# Antibody variants against a bacterial nucleotidyltransferase domain-containing protein

A phenylalanine projects from a helix of the target, a bacterial nucleotidyltransferase domain-containing protein, toward the junction of the heavy and light chains of an antibody Fv. Around it, the site extends across helices, strands and loops that mix hydrophobic and charged side chains.

Target sequence: MERLLVQKGGFPSEIRGDIEKIESILIRYGAAKVILYGSLARGDYRADSDIDVCYEGIPDENYFRTVAECLMETQRRVSILDFKSIKGYFKQRILREGKLLYELK

Starting Fv: VH: QVQLQESGPGLVKPSETLSLTCTVSGFSISTAQVHWVRQAPGKGLEWLGVIFGGGFTYYNTPFTSRLTISVDTSKNQFSLKLSSVTAADTAVYYCARFYNRTLDHWGQGTLVTVSS VL: EIVLTQSPDFQSVTPKEKVTITCRASRSVYFNLHWYQQKPDQSPKLLIKHVDDLLSGIPSRFSGSGSGTDFTLTINSLEAEDAATYYCQQDINGPMTFGQGTKLEIK

Modelled complex:
């Protein structure tokens, strides 16, 4: 874990570029918060790892279009969750292990 | 009240284009999100694609070359065209509204048979 | 594509029995898993959204549970009107997919 711990700018350029595309799409559709989770957040990722993010604030009517745009703009597999749909212990794991990419202040 | 209703020819010849309409009421078409799903006789449900009231579309991968979904806001209608059909395209075709993160209202479905 | 596999494919059941239907995803769908009921010659009807959230008007004998890749629909004390085919559906990312269906018949 320790040797794979990086800031957003510390990811290989392809992974960083895909993260930035996803982040900007989420923000455009109204995200107030974007959190990276999964292997990228833990630092045990591979070059072909999925990008796992969750968000707050995107209106429900924009959900599917937001996801579709993220899939169309990247070649990498992505998982995109609305944080309010996350329940139980998994919610606590994201709050503990996630890396905040964006928060509207 | 939300309503969706599919219509179109019940019989289509192989190699021709299947053409259906979904007439909607009870919600704003300009902000609508409508999905198309089909069900072959005795089989399960297969998602075809989605259209938004502004015209954005996204299709299931096997259908990207044959499927066109469109919207006519002046008529409160969504349309589906599937080209180069075969017997494998015989199914009941549904349109459904996506609202509050689910497909909450479905049309009654229309059977399309592909036969010579 | 995320494949949803239901079990069993078919079940013949007696009224008032507890019925359990499972749905397994080929990879995590987190909580984006929904259950539909389809009676003969009818369109699908949404029963439960997001794993365990019953829609208004759905009898409390229906419940859902699970997360990630393993999900369960339970009917506590089956009634004759519950004879139908049940589908799980995911919409986490990309194309929506449905399970192959579980048909319940009354003995």
């Amino acid at each position: 874990m320790e040797r794979l711990l990086v800031q957003k700018g510390g990811f290989p350029s392809e992974i960083r570029g895909d993260i930035e595309k996803i982040e900007s799409i989420l923000i455009r559709y109204g995200a107030a918060k974007v959190i990276l989770y999964g292997s990228l957040a833990r630092g045990d990722y591979r070059a072909d790892s999925d990008i796992d993010v969750c968000y707050e604030g995107i209106p429900d009517e924009n959900y599917f279009r937001t996801v579709a745009e993220c899939l169309m703009e990247t070649q990498r597999r992505v998982s995109i969750l609305d944080f309010k749909s996350i329940k139980g212990y998994f919610k606590q794991r994201i709050l503990r292990e996630g890396k905040l990419l964006y928060e509207l202040k | 009240q939300v309503q969706l209703q599919e219509s179109g020819p019940g019989l289509v010849k192989p190699s021709e284009t299947l053409s259906l309409t979904c007439t909607v009421s009870g919600f704003s078409i300009s902000t609508a999100q409508v999905h198309w799903v089909r069900q072959a006789p005795g089989k399960g449900l297969e998602w075809l694609g989605v259209i938004f009231g502004g015209g954005f579309t996204y299709y299931n991968t096997p259908f990207t070359s044959r499927l066109t979904i469109s919207v006519d806001t002046s008529k409160n209608q969504f349309s589906l065209k599937l080209s180069s059909v075969t017997a494998a395209d015989t199914a009941v075709y549904y349109c459904a509204r996506f609202y509050n993160r689910t497909l909450d209202h479905w049309g009654q479905g229309t059977l399309v048979t592909v036969s010579s | 594509e995320i494949v949803l596999t239901q079990s069993p494919d078919f079940q013949s059941v007696t009224p008032k029995e507890k019925v359990t239907i499972t749905c397994r995803a080929s990879r995590s769908v987190y909580f984006n898993l929904h259950w539909y009921q389809q009676k003969p010659d009818q369109s699908p009807k949404l029963l439960i959204k997001h794993v365990d959230d019953l829609l208004s008007g759905i009898p409390s004998r229906f419940s859902g549970s699970g997360s990630g890749t393993d999900f369960t629909l339970t009917i506590n004390s089956l009634e004759a009107e519950d004879a139908a085919t049940y589908y799980c559906q995911q919409d986490i990312n990309g194309p929506m997919t449905f399970g192959q269906g579980t048909k319940l018949e009354i003995k």

All structures and binding outcomes described here come from calculation, not experiment. Antibody residues carry the prefix H: or L: and are numbered sequentially along each chain, while target residues have no prefix. Each round is compared with the parent sequence, the best design up to that point.

In the starting model, that phenylalanine, F64, is surrounded by H:H35, H:W47, H:V50 and L:M96. Aromatic residues of CDR-H2 lie along the same helix, and the light chain covers L81 and the region from I86 to F90.

## Round 1: L:D52N

With L:D52N in CDR-L2, predicted binding is weaker. The parent aspartate forms a salt bridge with K87, on a target loop. Asparagine is similar in size but neutral, which suggests that the charge matters, although the variant cannot be placed reliably on the target. The aspartate stays.

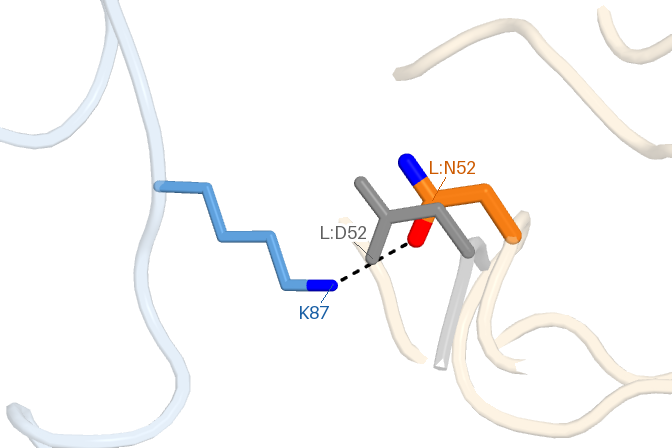
L:D52N beside K87, with the old side chain in gray, the new one in orange and target residues in blue. Throughout, dashed lines are the polar contacts of just the one model drawn; the text goes by what most predictions agree on, which may be fewer bonds.

## Round 2: L:M96I

The CDR-L3 edit L:M96I scores about level with the parent sequence. Methionine and isoleucine both rest against F64, so either hydrophobic shape appears to serve. The parent sequence is unchanged.

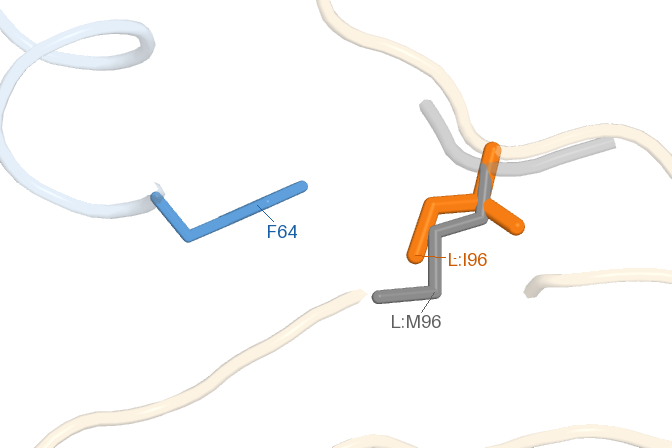
L:M96I next to F64.

## Round 3: H:V50L and L:F31N

Together, H:V50L and L:F31N are disfavored by the calculation, and neither is kept. In the parent, H:V50 of CDR-H2 touches F64, and L:F31 of CDR-L1 lies against I86, K87 and F90. The variant has no dependable model. Leucine may crowd F64, or the small, polar asparagine may leave a hydrophobic patch uncovered, but the effects cannot be separated.

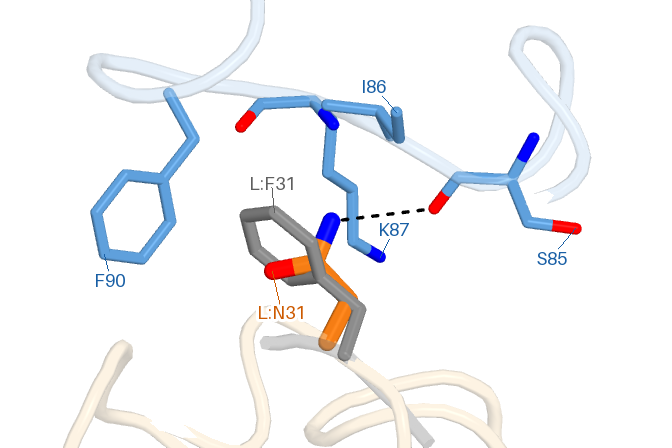
L:F31N with S85, I86, K87 and F90.

## Round 4: L:Y30R

The L:Y30R variant is predicted to bind more weakly and is set aside. This CDR-L1 tyrosine nestles among Y37, S79, L81 and F90. A flat ring plausibly suits that largely nonpolar surface better than a flexible, charged arginine, though the variant's bound arrangement is uncertain.

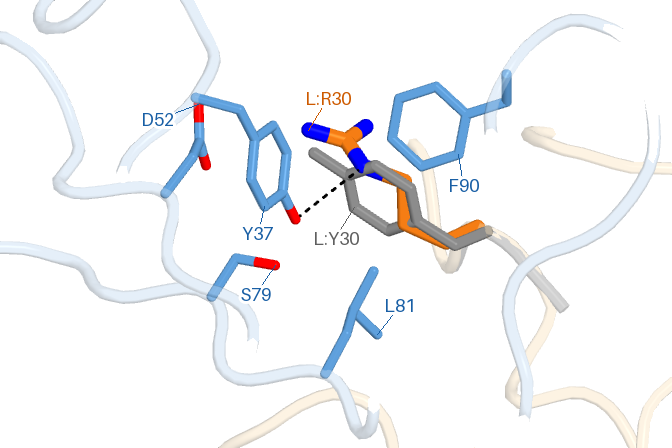
L:Y30R among target residues Y37, D52, S79, L81 and F90.

## Round 5: L:G94A

With L:G94A in CDR-L3, predicted binding is stronger. Glycine only grazes F64, V67 and L71, whereas alanine sets its methyl group against F64. The methyl probably fills a small hydrophobic gap and may also restrain the loop. L:A94 enters the parent sequence.

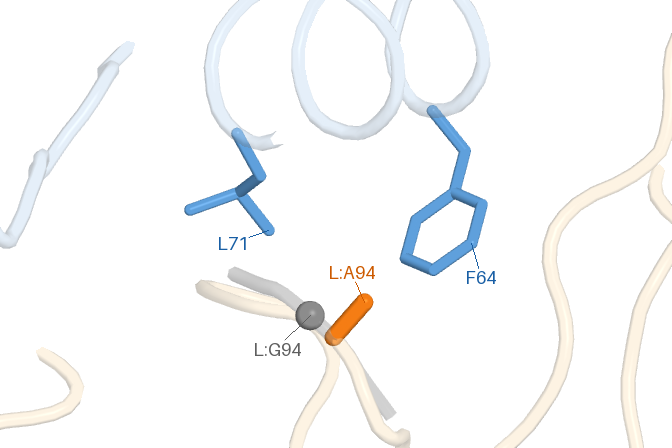
L:G94A near F64 and L71.

## Round 6: H:G53P

The CDR-H2 edit H:G53P is favored by the calculation and is carried forward. Glycine makes no lasting contact with the target, but with proline this position forms a backbone hydrogen bond to R65. Nearby contacts shift too: H:F52 gains F64 and A68, while H:V50 draws back from F64 and H:F56 from A68. Proline restricts the backbone and may hold the loop in a shape that suits the helix.

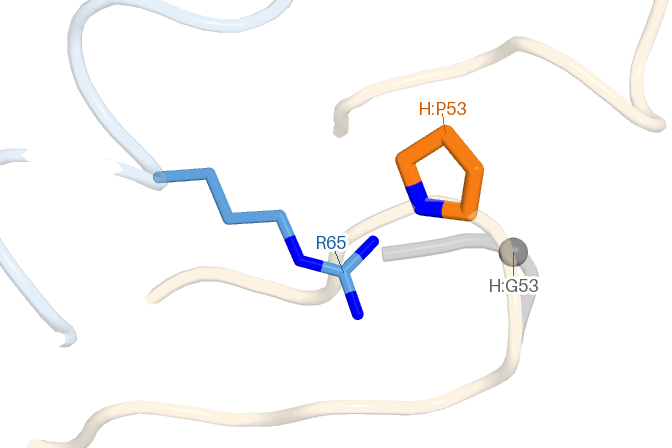
H:G53P beside R65.

## Round 7: H:V50Y and H:P53Y

Combining H:V50Y with H:P53Y scores far below the parent sequence, which is retained. Before the edits, H:V50 is only marginally in contact with F64, and H:P53 makes the backbone bond to R65. No reliable complex emerges afterward. A tyrosine may be too bulky near F64, or the loop may lose the shape that proline gives it, and neither edit can be singled out.

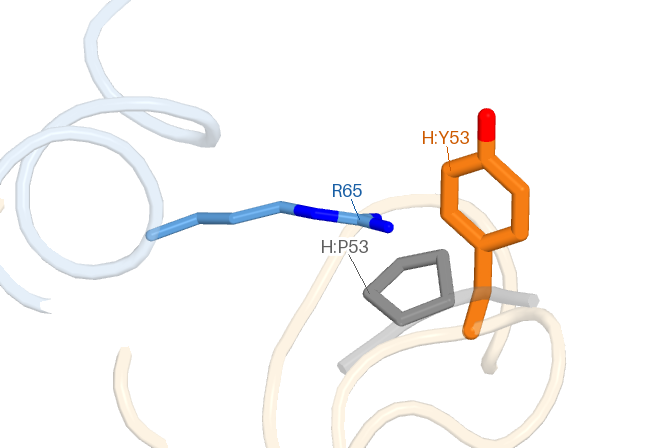
H:P53Y near R65, with the variant superimposed on the parent's pose.

## Round 8: H:Y58W

Predicted binding is weaker with H:Y58W in CDR-H2. Tyrosine contacts A68 and M72 in the current parent, and tryptophan reaches L71 as well. Elsewhere, however, a salt bridge that the parent now makes between L:R27 and D50 is lost. The larger ring may shift the Fv enough to outweigh its added contact. The edit is dropped.

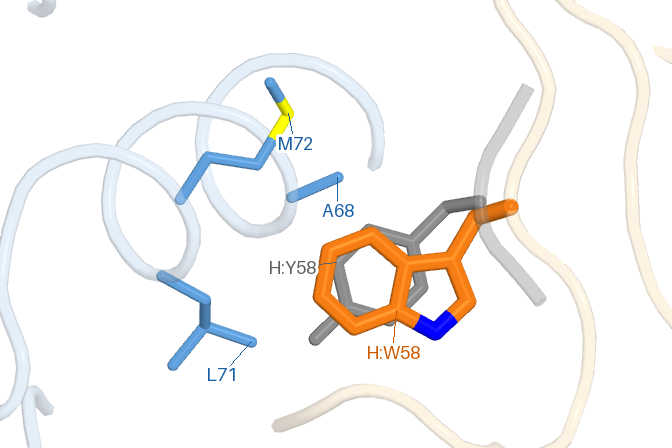
H:Y58W with A68, L71 and M72.

## Round 9: H:R101F

The CDR-H3 edit H:R101F scores below the parent sequence and is not kept. Arginine lies along D60 and Y63 and hydrogen-bonds to S85. Phenylalanine touches D60, Y63 and D82 but cannot make that bond. In the light chain, L:N93 loses its bond to the V78 backbone, and L:A94 regains an F64 contact that comes and goes between models. A positive hydrogen-bond donor probably suits this acidic patch better than a nonpolar ring.

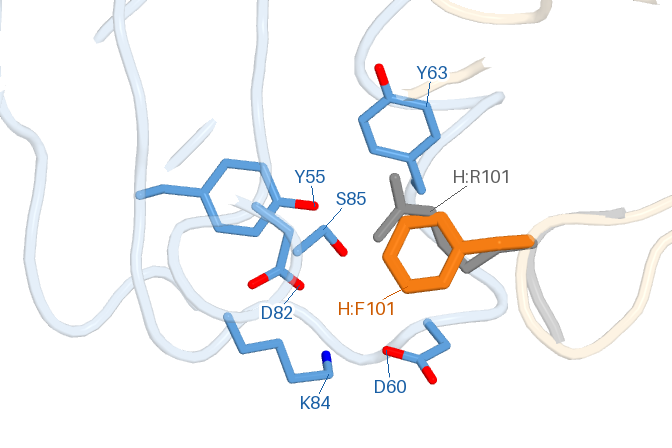
H:R101F with D60, Y63, D82, S85 and neighboring residues.

## Round 10: L:R27G

The calculation disfavors L:R27G in CDR-L1. Arginine forms the salt bridge with D50 and leans on R77 despite their like charges, whereas glycine keeps no consistent contact. The arginine's interactions seem to outweigh any repulsion, and it remains in the parent sequence.

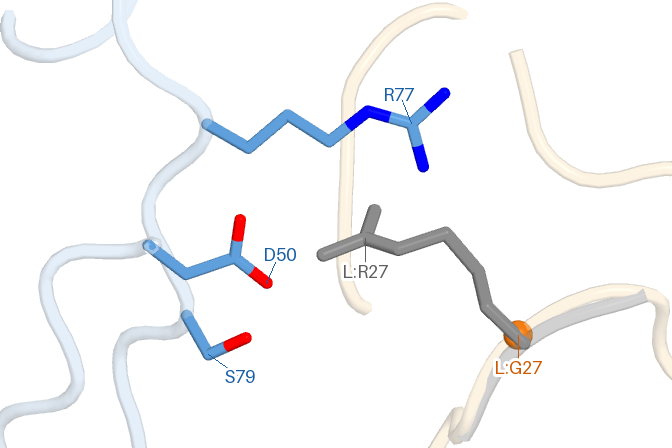
L:R27G near D50, R77 and S79.

## Round 11: L:N93Y

With L:N93Y in CDR-L3, the Fv is predicted to bind more weakly. Asparagine contacts L71 and hydrogen-bonds to the backbone of V78. Tyrosine merely brushes F64, V67 and V78, although the adjacent L:A94 meets F64 again. The large ring apparently finds no snug fit here, and the edit is discarded.

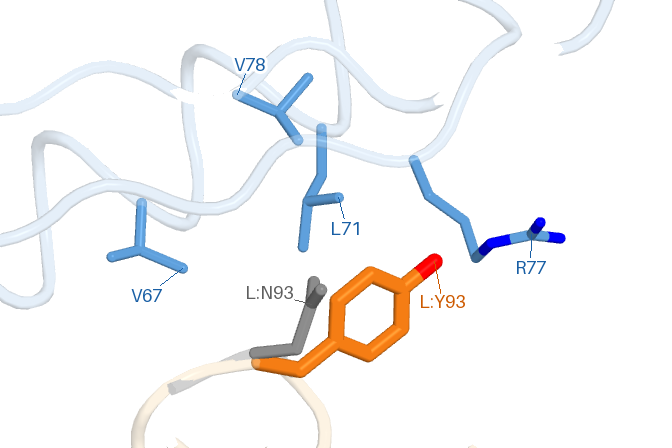
L:N93Y with V67, L71, R77 and V78.

## Round 12: L:N93V

At the same position, L:N93V leaves predicted binding essentially unchanged. Valine also gives up the V78 hydrogen bond and only skims F64, V67, L71 and V78, while L:A94 again contacts F64. The bond therefore looks dispensable, and bulk is the likelier reason for the tyrosine result. The parent sequence keeps asparagine.

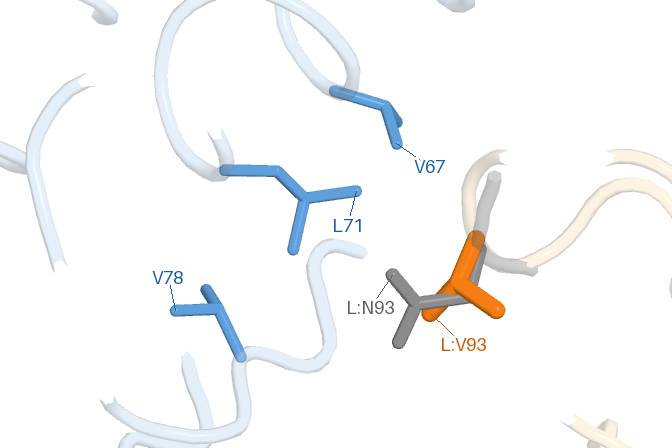
L:N93V with V67, L71 and V78.

## Round 13: L:I92Y

The CDR-L3 edit L:I92Y is strongly disfavored by the calculation. Isoleucine sits against L81, on a target strand. Tyrosine keeps that contact and adds packing and a hydrogen bond with S79, and L:A94 picks up F64. However, L:Y30 loses its contacts with Y37 and S79. The new ring seems to displace its neighbor at a cost that the hydrogen bond does not repay, so isoleucine stays.

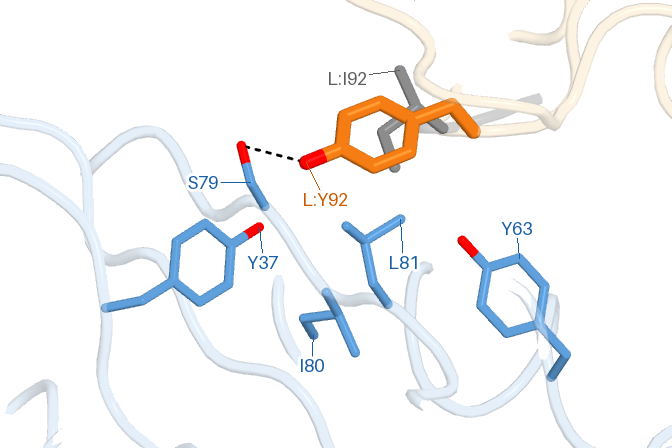
L:I92Y among Y37, Y63, S79, I80 and L81.

## Round 14: H:R101E

Predicted binding is much weaker with H:R101E, and the edit is dropped. Glutamate loses the arginine's Y63 contact and S85 hydrogen bond and brings a negative charge against D60. The return of the L:A94 contact with F64 does not compensate. With the neutral phenylalanine costing less than glutamate, the series points to a preference for positive charge.

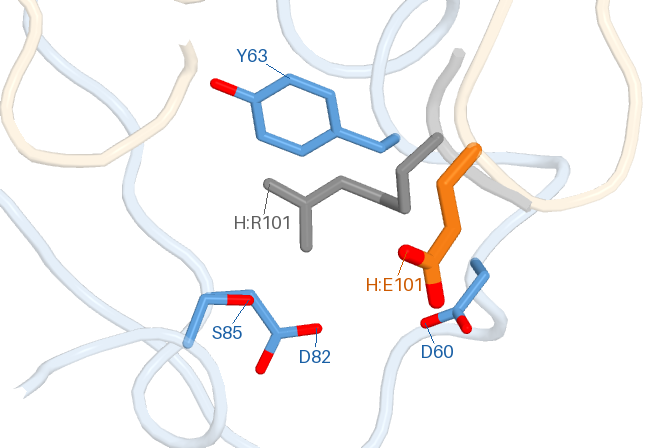
H:R101E with D60, Y63, D82 and S85.

## Round 15: H:Y58V and L:N32E

The variant carrying H:Y58V and L:N32E is predicted to bind more tightly and becomes the parent sequence. Both positions actually lose contact. H:Y58 lies against A68 and M72, but valine scarcely reaches A68. In CDR-L1, L:N32 hydrogen-bonds to Y63, but glutamate only grazes Y63 and S85.

The gains appear elsewhere: H:F98 settles against Y63, L:D91 makes a backbone hydrogen bond to Y63, and L:Y30 hydrogen-bonds to the target's D52. Meanwhile, H:F52 leaves A68 and L:N93 loses its V78 bond. The interface may be reseating around Y63, but neither edit is tested alone, so the credit belongs to the pair.

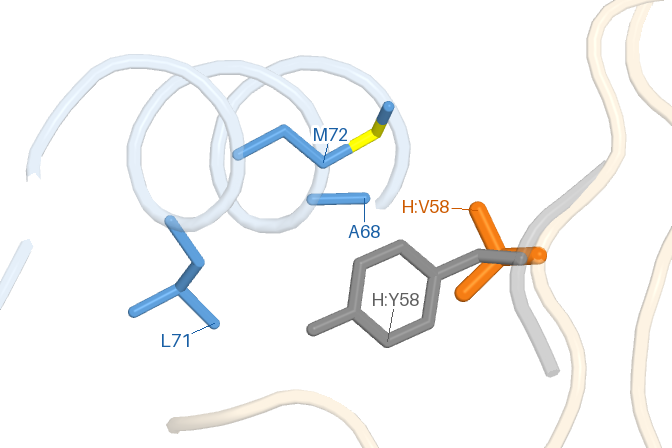
H:Y58V with A68, L71 and M72.

## Round 16: L:D52K

The charge reversal L:D52K scores far below the parent sequence and is rejected. The salt bridge to K87 disappears, and lysine finds no stable partner. Also lost are the contacts of H:F98 with Y63 and L:F31 with F90, and the bond from L:Y30 to the target's D52. Together with the milder penalty for asparagine, this suggests that K87 calls for an acidic partner.

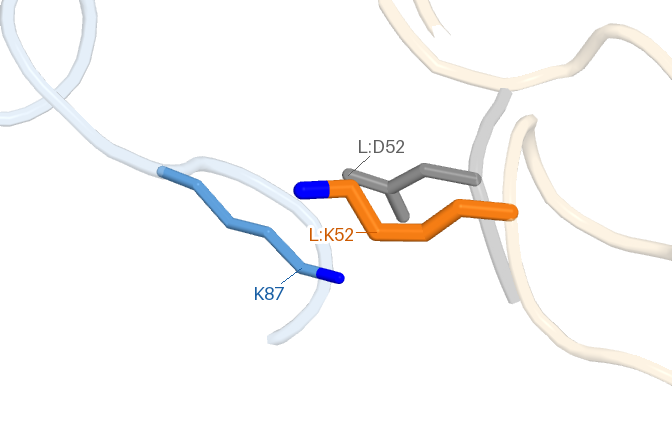
L:D52K beside K87.

## Round 17: H:F56N and H:V58L

With H:F56N and H:V58L in CDR-H2, the Fv is predicted to bind much more weakly. H:F56 spans R65, E69 and M72 along the helix, whereas asparagine makes no persistent contact. Leucine does reach A68, and H:F52 and L:N93 recover their contacts with A68 and V78, respectively, but H:F98 leaves Y63. Loss of the aromatic cover is a plausible cause, though leucine may contribute by partly undoing the arrangement from round 15. Neither edit is kept.

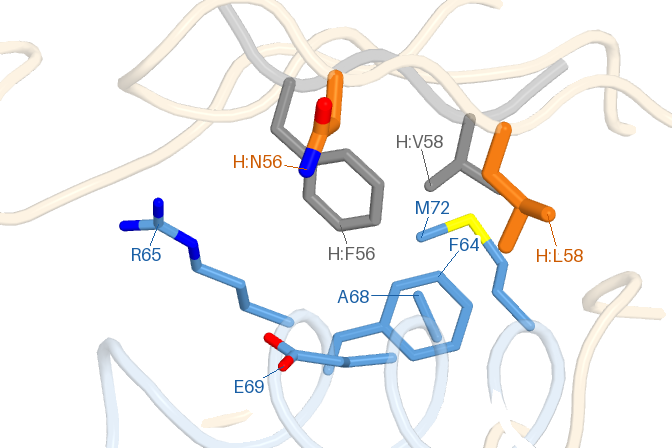
H:F56N and H:V58L with F64, R65, A68, E69 and M72.

## Round 18: H:F56L and L:R27Q

The pair H:F56L and L:R27Q is disfavored by the calculation, leaving the parent sequence in place. Leucine retains the phenylalanine's contact with E69 but not those with R65 and M72. Glutamine hydrogen-bonds to R77 and removes the like-charge pairing, but forfeits the D50 salt bridge. L:Y30 also loses its bond to the target's D52. Either edit, or both, could account for the result.

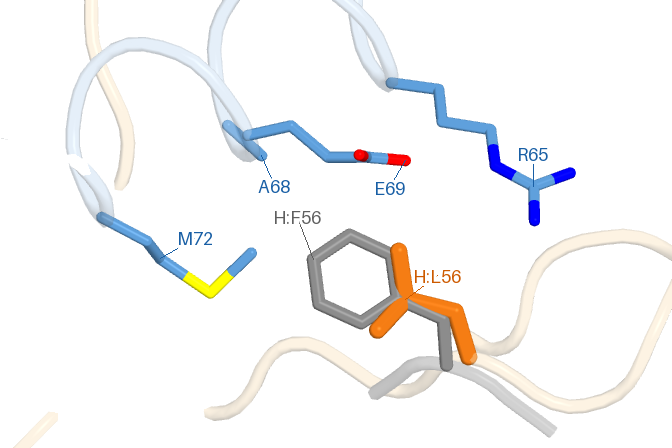
H:F56L with R65, A68, E69 and M72.

## The resulting design

The best design overall is that of round 15, which carries H:G53P, H:Y58V, L:N32E and L:G94A. It is predicted to bind much more tightly than the starting Fv, and its interface is modelled with confidence.

Final Fv: VH: QVQLQESGPGLVKPSETLSLTCTVSGFSISTAQVHWVRQAPGKGLEWLGVIFPGGFTVYNTPFTSRLTISVDTSKNQFSLKLSSVTAADTAVYYCARFYNRTLDHWGQGTLVTVSS VL: EIVLTQSPDFQSVTPKEKVTITCRASRSVYFELHWYQQKPDQSPKLLIKHVDDLLSGIPSRFSGSGSGTDFTLTINSLEAEDAATYYCQQDINAPMTFGQGTKLEIK

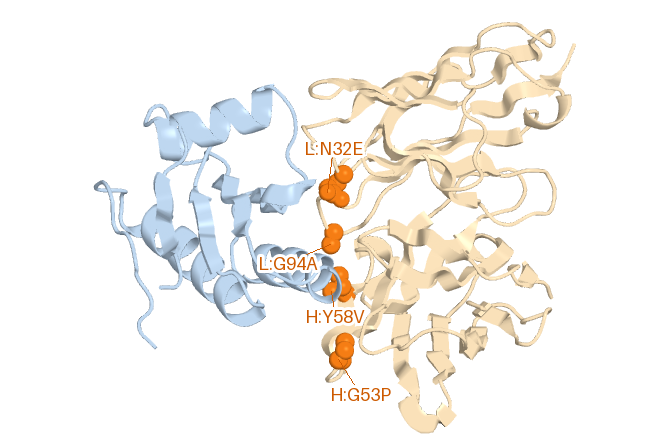
The whole final complex, with the target in pale blue, the Fv in pale orange and the side chains that differ from the start as orange spheres.

## What the target wants from a binder

The predictions favor a close, largely hydrophobic enclosure for F64, built from H:H35, H:W47, H:F52 and H:F98, with alanine rather than glycine at L:94 and methionine or isoleucine at L:96. Along the helix, they favor proline at H:53 beside R65. Over L81 and F90, they favor tyrosine at L:30, with an isoleucine at L:92 that leaves it room. Phenylalanines at H:56 and L:31 also appear valuable, although the evidence comes only from paired edits, as does the support for H:V58 with L:E32.

Around this core, the calculations favor complementary charges: an acid at L:52 for K87, arginine at H:101 near D60 and S85, and arginine at L:27 for D50. They disfavor removing these charges, and the reversals at L:52 and H:101 cost still more. They also disfavor added aromatic bulk at H:58, L:92 and L:93, where any new contact comes at the expense of existing ones.